The target is a PilZ domain-containing protein from Chromatiales.

Target sequence: MHKRAYDRFSPPSTMEVVDKLSGSTLGVLINISKAGFMMLSEGNCPEAGDIHQVQLIDPDSGEPDVSVGATCLWNDEANARHSYWSGFQIIDISPEDQAKLDNYLQLLERSPQGNL

Starting minibinder sequence: SERRERLLKLLEIAEKAKNPKEAMKAFMSMLREVGEEVGNPEEVIQDLFFAFLDEDVEEEVEEAAEEFGLSDEIKELIEAAMRRALEVWRKNQ

Structure prediction before any mutation:
């Protein structure tokens, strides 16, 4: 029997990663855990080493709406031309946003596609 | 093989890396090479990036090796690169 210490989850609906300083959407969330997340972007991507304050948000419903500080650990070209993967570690999160993230992950865990 | 030589070179780059960016690039490049070999680069990269965040190298890589059918040699190369990337990351916190 194998279990990861932190399960990762694919969101059931599109979640955006928004740069809080610029208001610009950096990309869409591919999957997420308590420790970090992966993002898909078009045209450009964050540089490895960069620290971003981001909002993880469903643009249609406005929920969840989770703010985190994250550092980009890595990026690379994705399968499609001009598409990029980026991986982030969550390094800063308020108690309020931690509660939102925990709740969101619990909801994803109950989804049939929530566990990988 | 040519892929095996590229994997060995990537491990050397990871082992000689001086900062987290270099180590992570080499590690993730190795994951891409392995993913191409097994025909599933997206899942290999995703699984093992989150394994890196989880920091339980041996257990996570063993699980991935079973899931993707990785040889013992490839498993060991991934473990070495992941451990090195974690070492460099922790040192530069």
């Amino acid at each position: 029997m194998h279990k990861r210490a932190y399960d990762r989850f694919s969101p059931p609906s599109t979640m955006e990663v928004v740069d809080k300083l610029s208001g610009s959407t950096l990309g869409v969330l591919i999957n997420i855990s308590k420790a970090g997340f992966m993002m898909l972007s078009e045209g450009n991507c964050p540089e490895a080493g960069d620290i971003h304050q981001v909002q993880l948000i469903d643009p249609d419903s406005g929920e969840p709406d989770v703010s985190v500080g994250a550092t980009c650990l890595w990026n690379d070209e994705a399968n499609a031309r001009h598409s990029y993967w980026s991986g982030f570690q969550i390094i800063d999160i308020s108690p309020e946003d931690q509660a939102k993230l925990d709740n969101y992950l619990q909801l994803l865990e109950r989804s049939p596609q929530g566990n990988l | 093989s040519e892929r095996r030589e590229r994997l060995l070179k990537l491990l050397e780059i990871a082992e000689k890396a001086k900062n987290p960016k270099e180590a992570m690039k080499a590690f993730m490049s190795m994951l891409r090479e392995v993913g191409e070999e097994v025909g599933n680069p997206e899942e290999v990269i995703q699984d093992l990036f989150f394994a890196f965040l989880d920091e339980d190298v041996e257990e996570e890589v063993e699980e991935a090796a079973e899931e993707f059918g990785l040889s013992d040699e490839i498993k060991e190369l991934i473990e070495a690169a992941m451990r090195r990337a974690l070492e460099v990351w922790r040192k530069n916190q």

All structures and effects on binding described here are computed predictions, not laboratory measurements.

## Trial 1

Problem: Binder Ala51, in helix 3, makes no lasting contact with the target. What does p.Ala51Gly do?

Solution: Predicted binding is essentially unchanged, so the starting design remains the incumbent. Glycine makes no lasting contact either, and the lost methyl group seems dispensable.

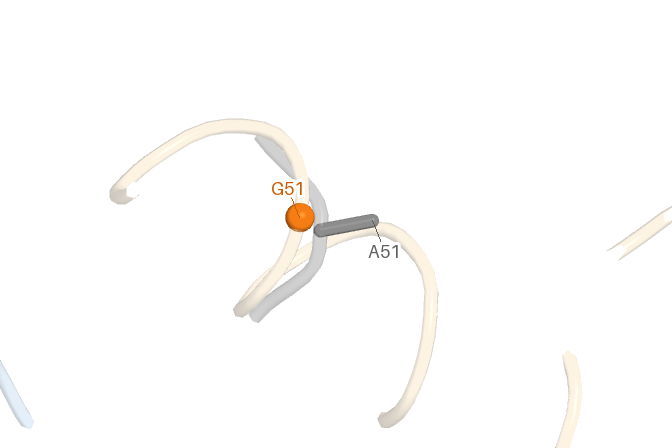
The p.Ala51Gly site, with the old side chain gray and the new orange; target residues, blue in close-ups, are too distant to appear here. These views use one predicted model apiece and draw its polar contacts as dashes; the description keeps to bonds found in a majority of the models.

## Trial 2

Problem: Binder Phe49, in helix 3, rests against target Met38, Leu73, Gly87 and Phe88. In helix 4, Glu59 grazes target Lys3, and Glu60 forms a salt bridge with target Arg4. How does p.Phe49Ile/p.Glu59Gln/p.Glu60Phe fare?

Solution: It is a far poorer predicted binder and is dropped. No reliable bound arrangement emerges. Losing the ring at position 49 may leave a hydrophobic gap, but the three edits cannot be separated.

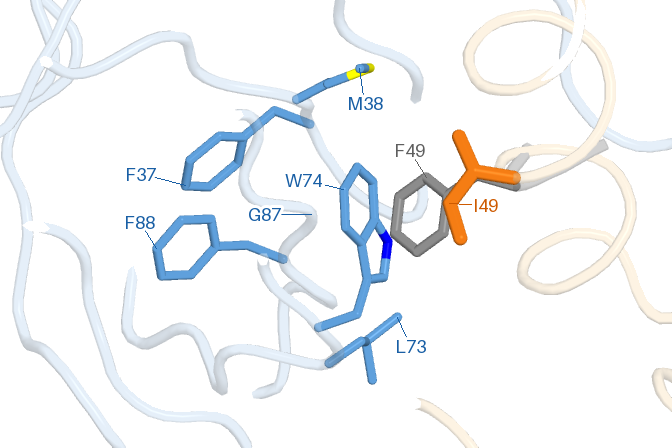
The p.Phe49Ile edit among target Met38, Leu73, Trp74 and Phe88.

## Trial 3

Problem: Binder Asp72, in helix 5, has no regular target partner. What follows from p.Asp72Pro?

Solution: The incumbent stays, as predicted binding hardly moves. Proline also lacks a partner, although binder Glu63 now meets target Arg4. This site apparently tolerates a more constrained backbone.

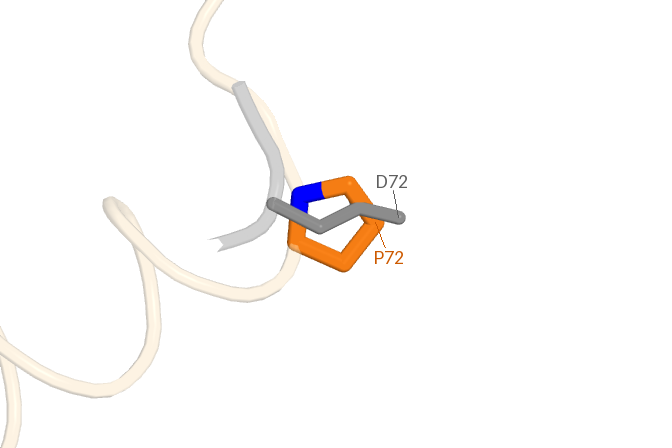
The p.Asp72Pro edit, with no target residue near enough to show.

## Trial 4

Problem: Binder Ile45, in helix 3, lies against target Trp74 and Trp85. Does p.Ile45Met matter?

Solution: The edit is predicted to leave binding much the same and is not kept. Methionine touches Trp74 but not Trp85, while binder Phe49 also reaches Trp74, perhaps compensating.

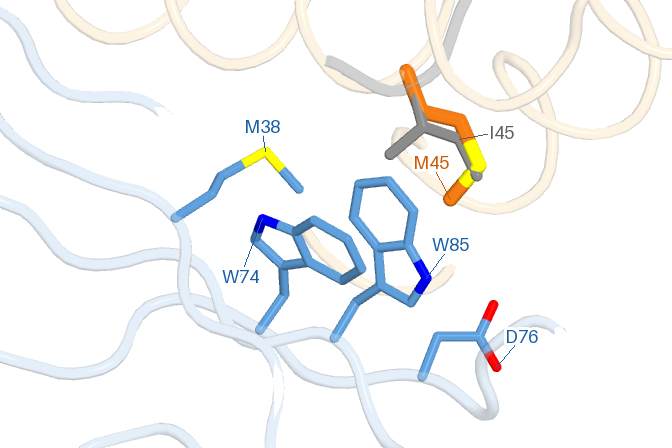
The p.Ile45Met edit beside target Met38, Trp74, Asp76 and Trp85.

## Trial 5

Problem: In binder helix 3, Leu53 touches target Ala35, Gly36 and Gln89, and Asp54 touches target Ala5. Glu63, in helix 4, hydrogen-bonds to target His2. What does p.Leu53Trp/p.Asp54Trp/p.Glu63Ser do?

Solution: The combination is predicted to impair binding severely and is discarded. The binder cannot be placed with confidence. Adjacent tryptophans may be too bulky here, though no single edit can be blamed.

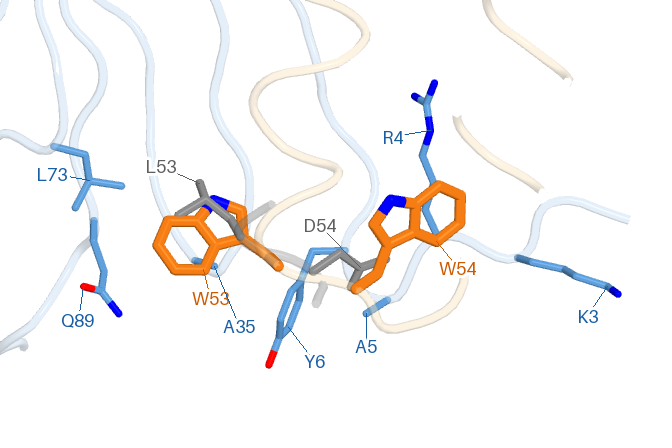
The p.Leu53Trp/p.Asp54Trp edits near target Ala5, Tyr6, Ala35 and Gln89.

## Trial 6

Problem: Binder Trp89, in helix 5, leans on target Thr71, Leu73 and Gln89. How does p.Trp89His compare?

Solution: It is a better predicted binder and becomes the incumbent. Histidine hydrogen-bonds to target Gln89, suggesting that a smaller polar ring suits this amide neighbour. Elsewhere, binder Phe49 gains contact with target Trp74, while binder Asp47 loses its salt bridge to target Arg4.

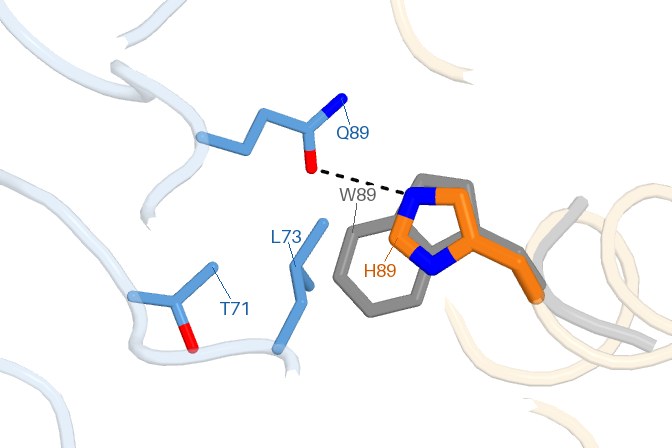
The p.Trp89His edit with target Thr71, Leu73 and Gln89.

## Trial 7

Problem: Binder Pro41 (helix 3) and Lys91 (helix 5) have no persistent target contacts, while Glu60 pairs with target Arg4. What comes of p.Pro41Val/p.Glu60Ser/p.Lys91Ala?

Solution: Together these edits are predicted to improve binding, and all join His89 in the incumbent. Val41 meets target Trp85, Ser60 and Ala91 have no steady partners, and binder Asp54 reaches target Tyr6. The added hydrophobic contact may outweigh the lost salt bridge, but no edit is tested alone.

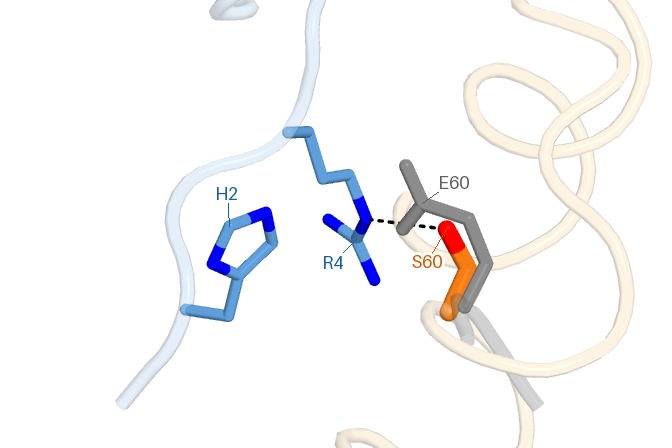
The p.Glu60Ser edit near target His2 and Arg4.

## Trial 8

Problem: Binder Glu42, in helix 3, lies along target Trp85. What happens when p.Glu42Lys reverses its charge?

Solution: Predicted binding stays about level, and the incumbent stands. Lysine still touches Trp85, although binder Gln46 loses its hydrogen bond to target Arg8. The ring contact probably depends on the side chain's carbon stem more than its charge.

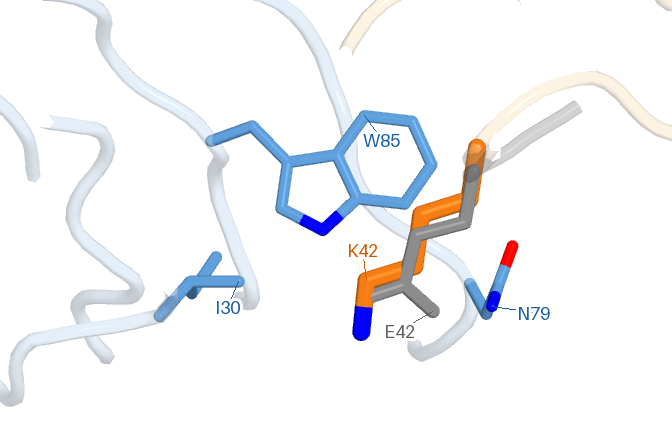
The p.Glu42Lys edit beside target Ile30, Asn79 and Trp85.

## Trial 9

Problem: Binder Phe49 now nestles among target Met38, Leu73, Trp74, Gly87 and Phe88. What is the effect of p.Phe49His?

Solution: This edit alone is predicted to impair binding greatly and is rejected. Histidine hydrogen-bonds to target Trp74 and the Phe37 backbone but leaves Leu73 and Phe88. Binder Met24 also loses target Leu73, and binder Gln46 its hydrogen bond to target Arg8. New polar bonds apparently cannot replace a phenyl ring in this hydrophobic pocket.

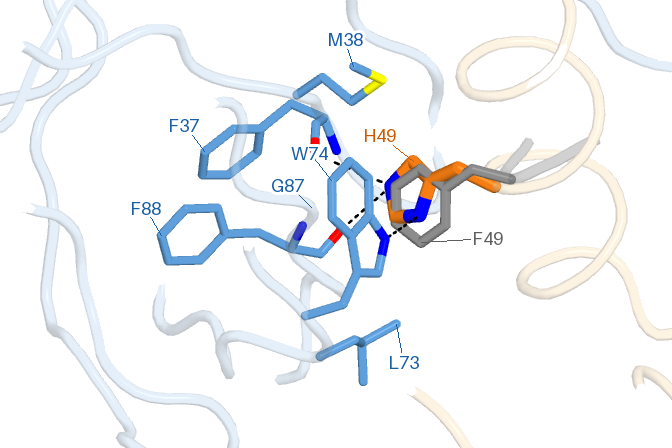
The p.Phe49His edit among target Phe37, Met38, Leu73, Trp74 and Phe88.

## Trial 10

Problem: Binder Ser29, in helix 2, has no steady partner. Binder Ile45 touches target Met38, Trp74 and Trp85, and binder Glu59 touches target His2. How does p.Ser29Lys/p.Ile45Lys/p.Glu59Gly fare?

Solution: It is a comparable predicted binder and is not adopted. Lys45 keeps both tryptophan contacts and forms a salt bridge with target Asp76, Lys29 stays unengaged, and Gly59 only brushes His2. Binder positions 45 and 49 lose target Met38, and binder Asp54 loses target Tyr6, so gains and losses may cancel.

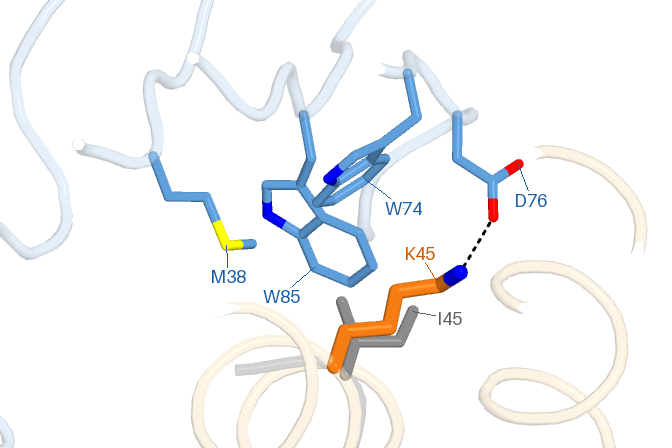
The p.Ile45Lys edit with target Met38, Trp74, Asp76 and Trp85.

## Trial 11

Problem: The incumbent still has Ile45 against target Met38, Trp74 and Trp85. What does p.Ile45Lys do alone?

Solution: Little changes in predicted binding, so isoleucine stays. Lysine again lies along the tryptophans and pairs with target Asp76. That gain may be offset as binder positions 45 and 49 lose Met38 and binder Gln46 loses its hydrogen bond to target Arg8.

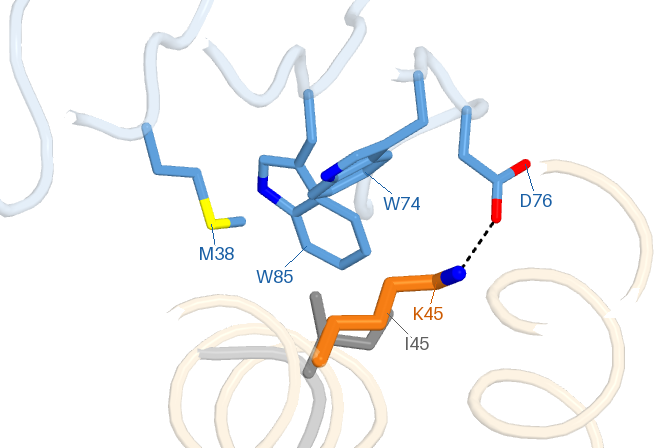
The lone p.Ile45Lys edit beside target Met38, Trp74, Asp76 and Trp85.

## Trial 12

Problem: Binder Leu53 sits against target Ala35, Gly36 and Gln89. How does p.Leu53Phe compare?

Solution: The result is a poorer predicted binder, and leucine is retained. Phenylalanine keeps those partners and adds target Leu73, but binder Phe49 loses target Trp74. Binder Asp54 trades packing against target Tyr6 for a hydrogen bond to the target's Ala5 backbone. The larger ring may disturb its neighbours' fit.

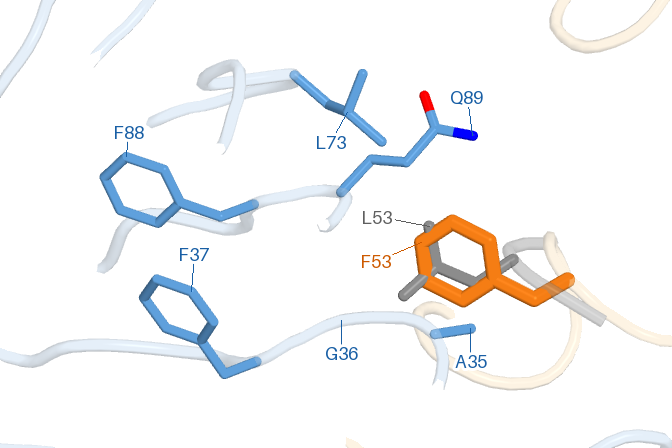
The p.Leu53Phe edit near target Ala35, Gly36, Leu73 and Gln89.

## Trial 13

Problem: Binder Glu42 touches target Trp85, binder Phe49 fills the hydrophobic pocket, and binder Leu53 meets target Ala35, Gly36 and Gln89. What follows from p.Glu42Ala/p.Phe49Trp/p.Leu53Glu?

Solution: The set is predicted to impair binding sharply and is dropped. Ala42 retains Trp85, Trp49 gains target Phe37 but loses Leu73, and Glu53 keeps only Gln89. Binder Gln46 now touches target Ile30 but loses its hydrogen bonds to Arg8 and Asn31, and binder Glu43 loses its salt bridge to Arg8. Bulk at 49, charge at 53 or both may unseat the helix.

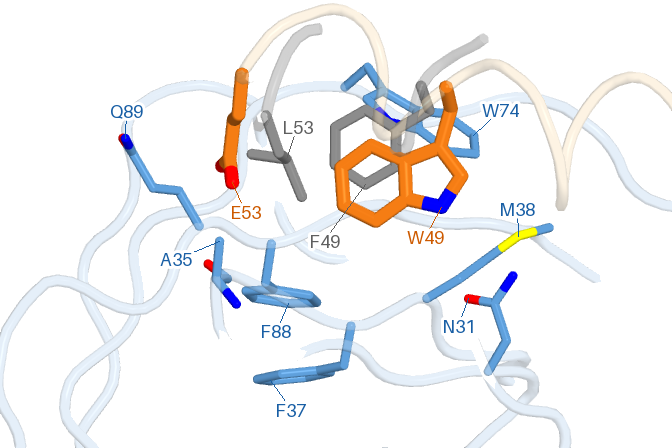
The p.Phe49Trp/p.Leu53Glu edits among target Ala35, Phe37, Met38, Trp74 and Gln89.

## Trial 14

Problem: Along binder helix 3, Val41 touches target Trp85, Gln46 hydrogen-bonds to target Arg8 and Asn31, and Phe49 occupies the pocket. What does p.Val41Ala/p.Gln46His/p.Phe49Arg do?

Solution: It yields a much poorer predicted binder, leaving the incumbent in place. The modelled complex is too uncertain for contacts to be read. A charge in the hydrophobic pocket is a plausible cause, though the other edits may contribute.

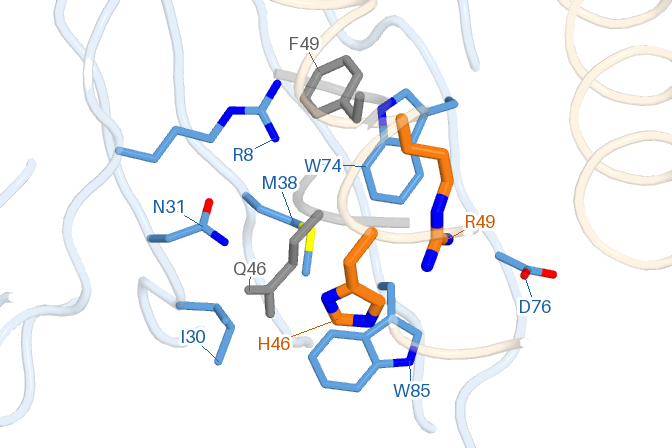
The p.Gln46His/p.Phe49Arg edits near target Arg8, Asn31, Met38 and Trp74.

## Trial 15

Problem: Binder Arg32, in helix 2, forms a salt bridge with target Asp76 and hydrogen-bonds to the target's Glu77 backbone. Binder Glu42 touches target Trp85, and binder Glu63 skims target Arg4. How does p.Arg32Met/p.Glu42Arg/p.Glu63Asn fare?

Solution: These edits are predicted to impair binding and are not kept. Met32 merely rests against Asp76, Arg42 retains Trp85, and Asn63 grazes target Lys3. Binder Val41 and Glu59 lose target Trp85 and His2, respectively. Since position 42 tolerates lysine, losing Arg32's polar bonds is the likelier, though unproven, cause.

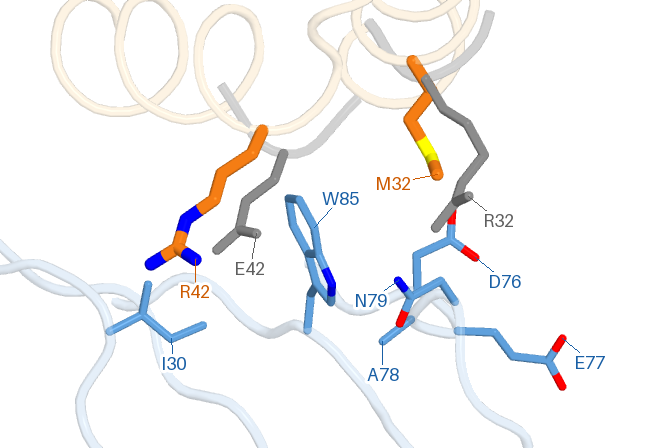
The p.Arg32Met/p.Glu42Arg edits beside target Asp76, Glu77 and Trp85.

## Trial 16

Problem: Binder Ser29 makes no lasting target contact. What does p.Ser29Lys do by itself?

Solution: Predicted binding is about equal, and serine stays. Lysine forms a salt bridge with target Asp76, while binder Glu59 loses target His2. Binder Arg32 already pairs with Asp76, so another positive charge may add little.

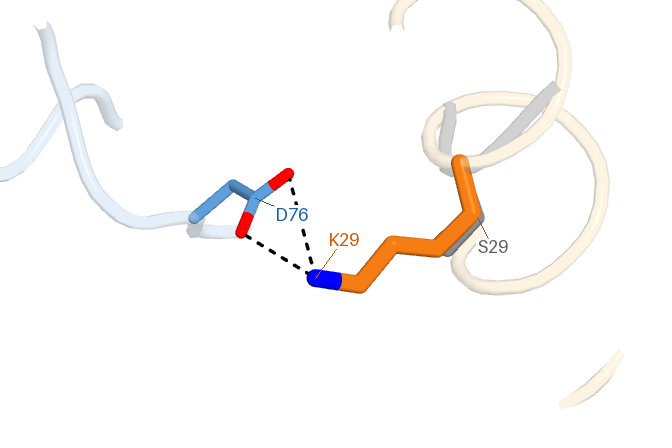
The p.Ser29Lys edit with target Asp76.

## Trial 17

Problem: Binder Lys21, in helix 2, touches target Ala48. What is the effect of p.Lys21Leu?

Solution: The variant is a similar predicted binder, so the incumbent holds. Leucine keeps Ala48 and adds target Gly49 and Leu73. The contacts do not explain why this brings no gain.

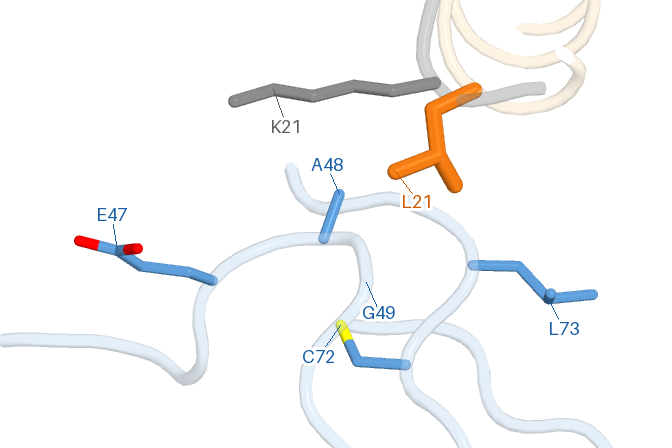
The p.Lys21Leu edit near target Ala48, Gly49 and Leu73.

## The final design

The best predicted binder overall comes from trial 7. It carries p.Pro41Val/p.Glu60Ser/p.Trp89His/p.Lys91Ala relative to the start, and its interface is modelled with confidence.

Final sequence: SERRERLLKLLEIAEKAKNPKEAMKAFMSMLREVGEEVGNVEEVIQDLFFAFLDEDVEESVEEAAEEFGLSDEIKELIEAAMRRALEVHRANQ

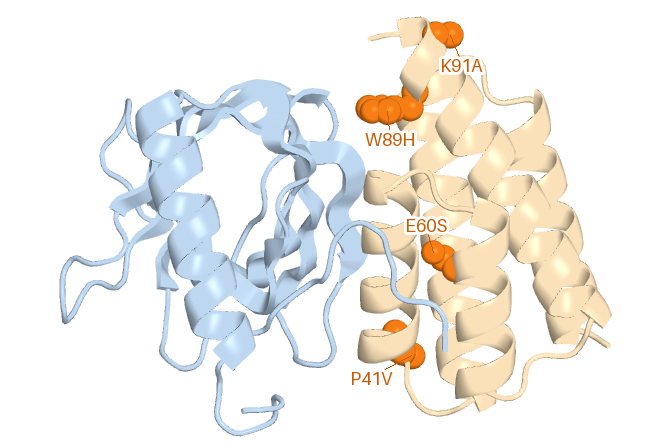
The final complex, with the target pale blue, the binder pale orange and side chains that differ from the start as orange spheres.

The predictions favor an interface carried by binder helix 3. Position 49 is best served by phenylalanine, set among target Met38, Leu73, Trp74, Gly87 and Phe88, and position 53 by leucine against target Ala35 and Gly36. Binder Phe50, never edited, lies across the target stretch from Asn31 to Met38. Binder Val41 adds hydrophobic contact with target Trp85, though its benefit is seen only alongside Ser60 and Ala91.

Around this core, the favored design places polar groups. Binder His89 bonds to target Gln89, binder Arg32 to target Asp76 and Glu77, and binder Glu43, Gln46 and Asp47 to target Arg8. Of these, only His89 is supported by an isolated edit. Binder positions 42 and 45 tolerate the long side chains tried singly there, while extra salt bridges to target Asp76 bring no predicted gain.

The predictions argue most directly against histidine at binder position 49 and phenylalanine at 53. Less certainly, because the edits come in groups, they also disfavor other replacements of Phe49, charge at 53, paired tryptophans at 53 and 54, and removal of Arg32.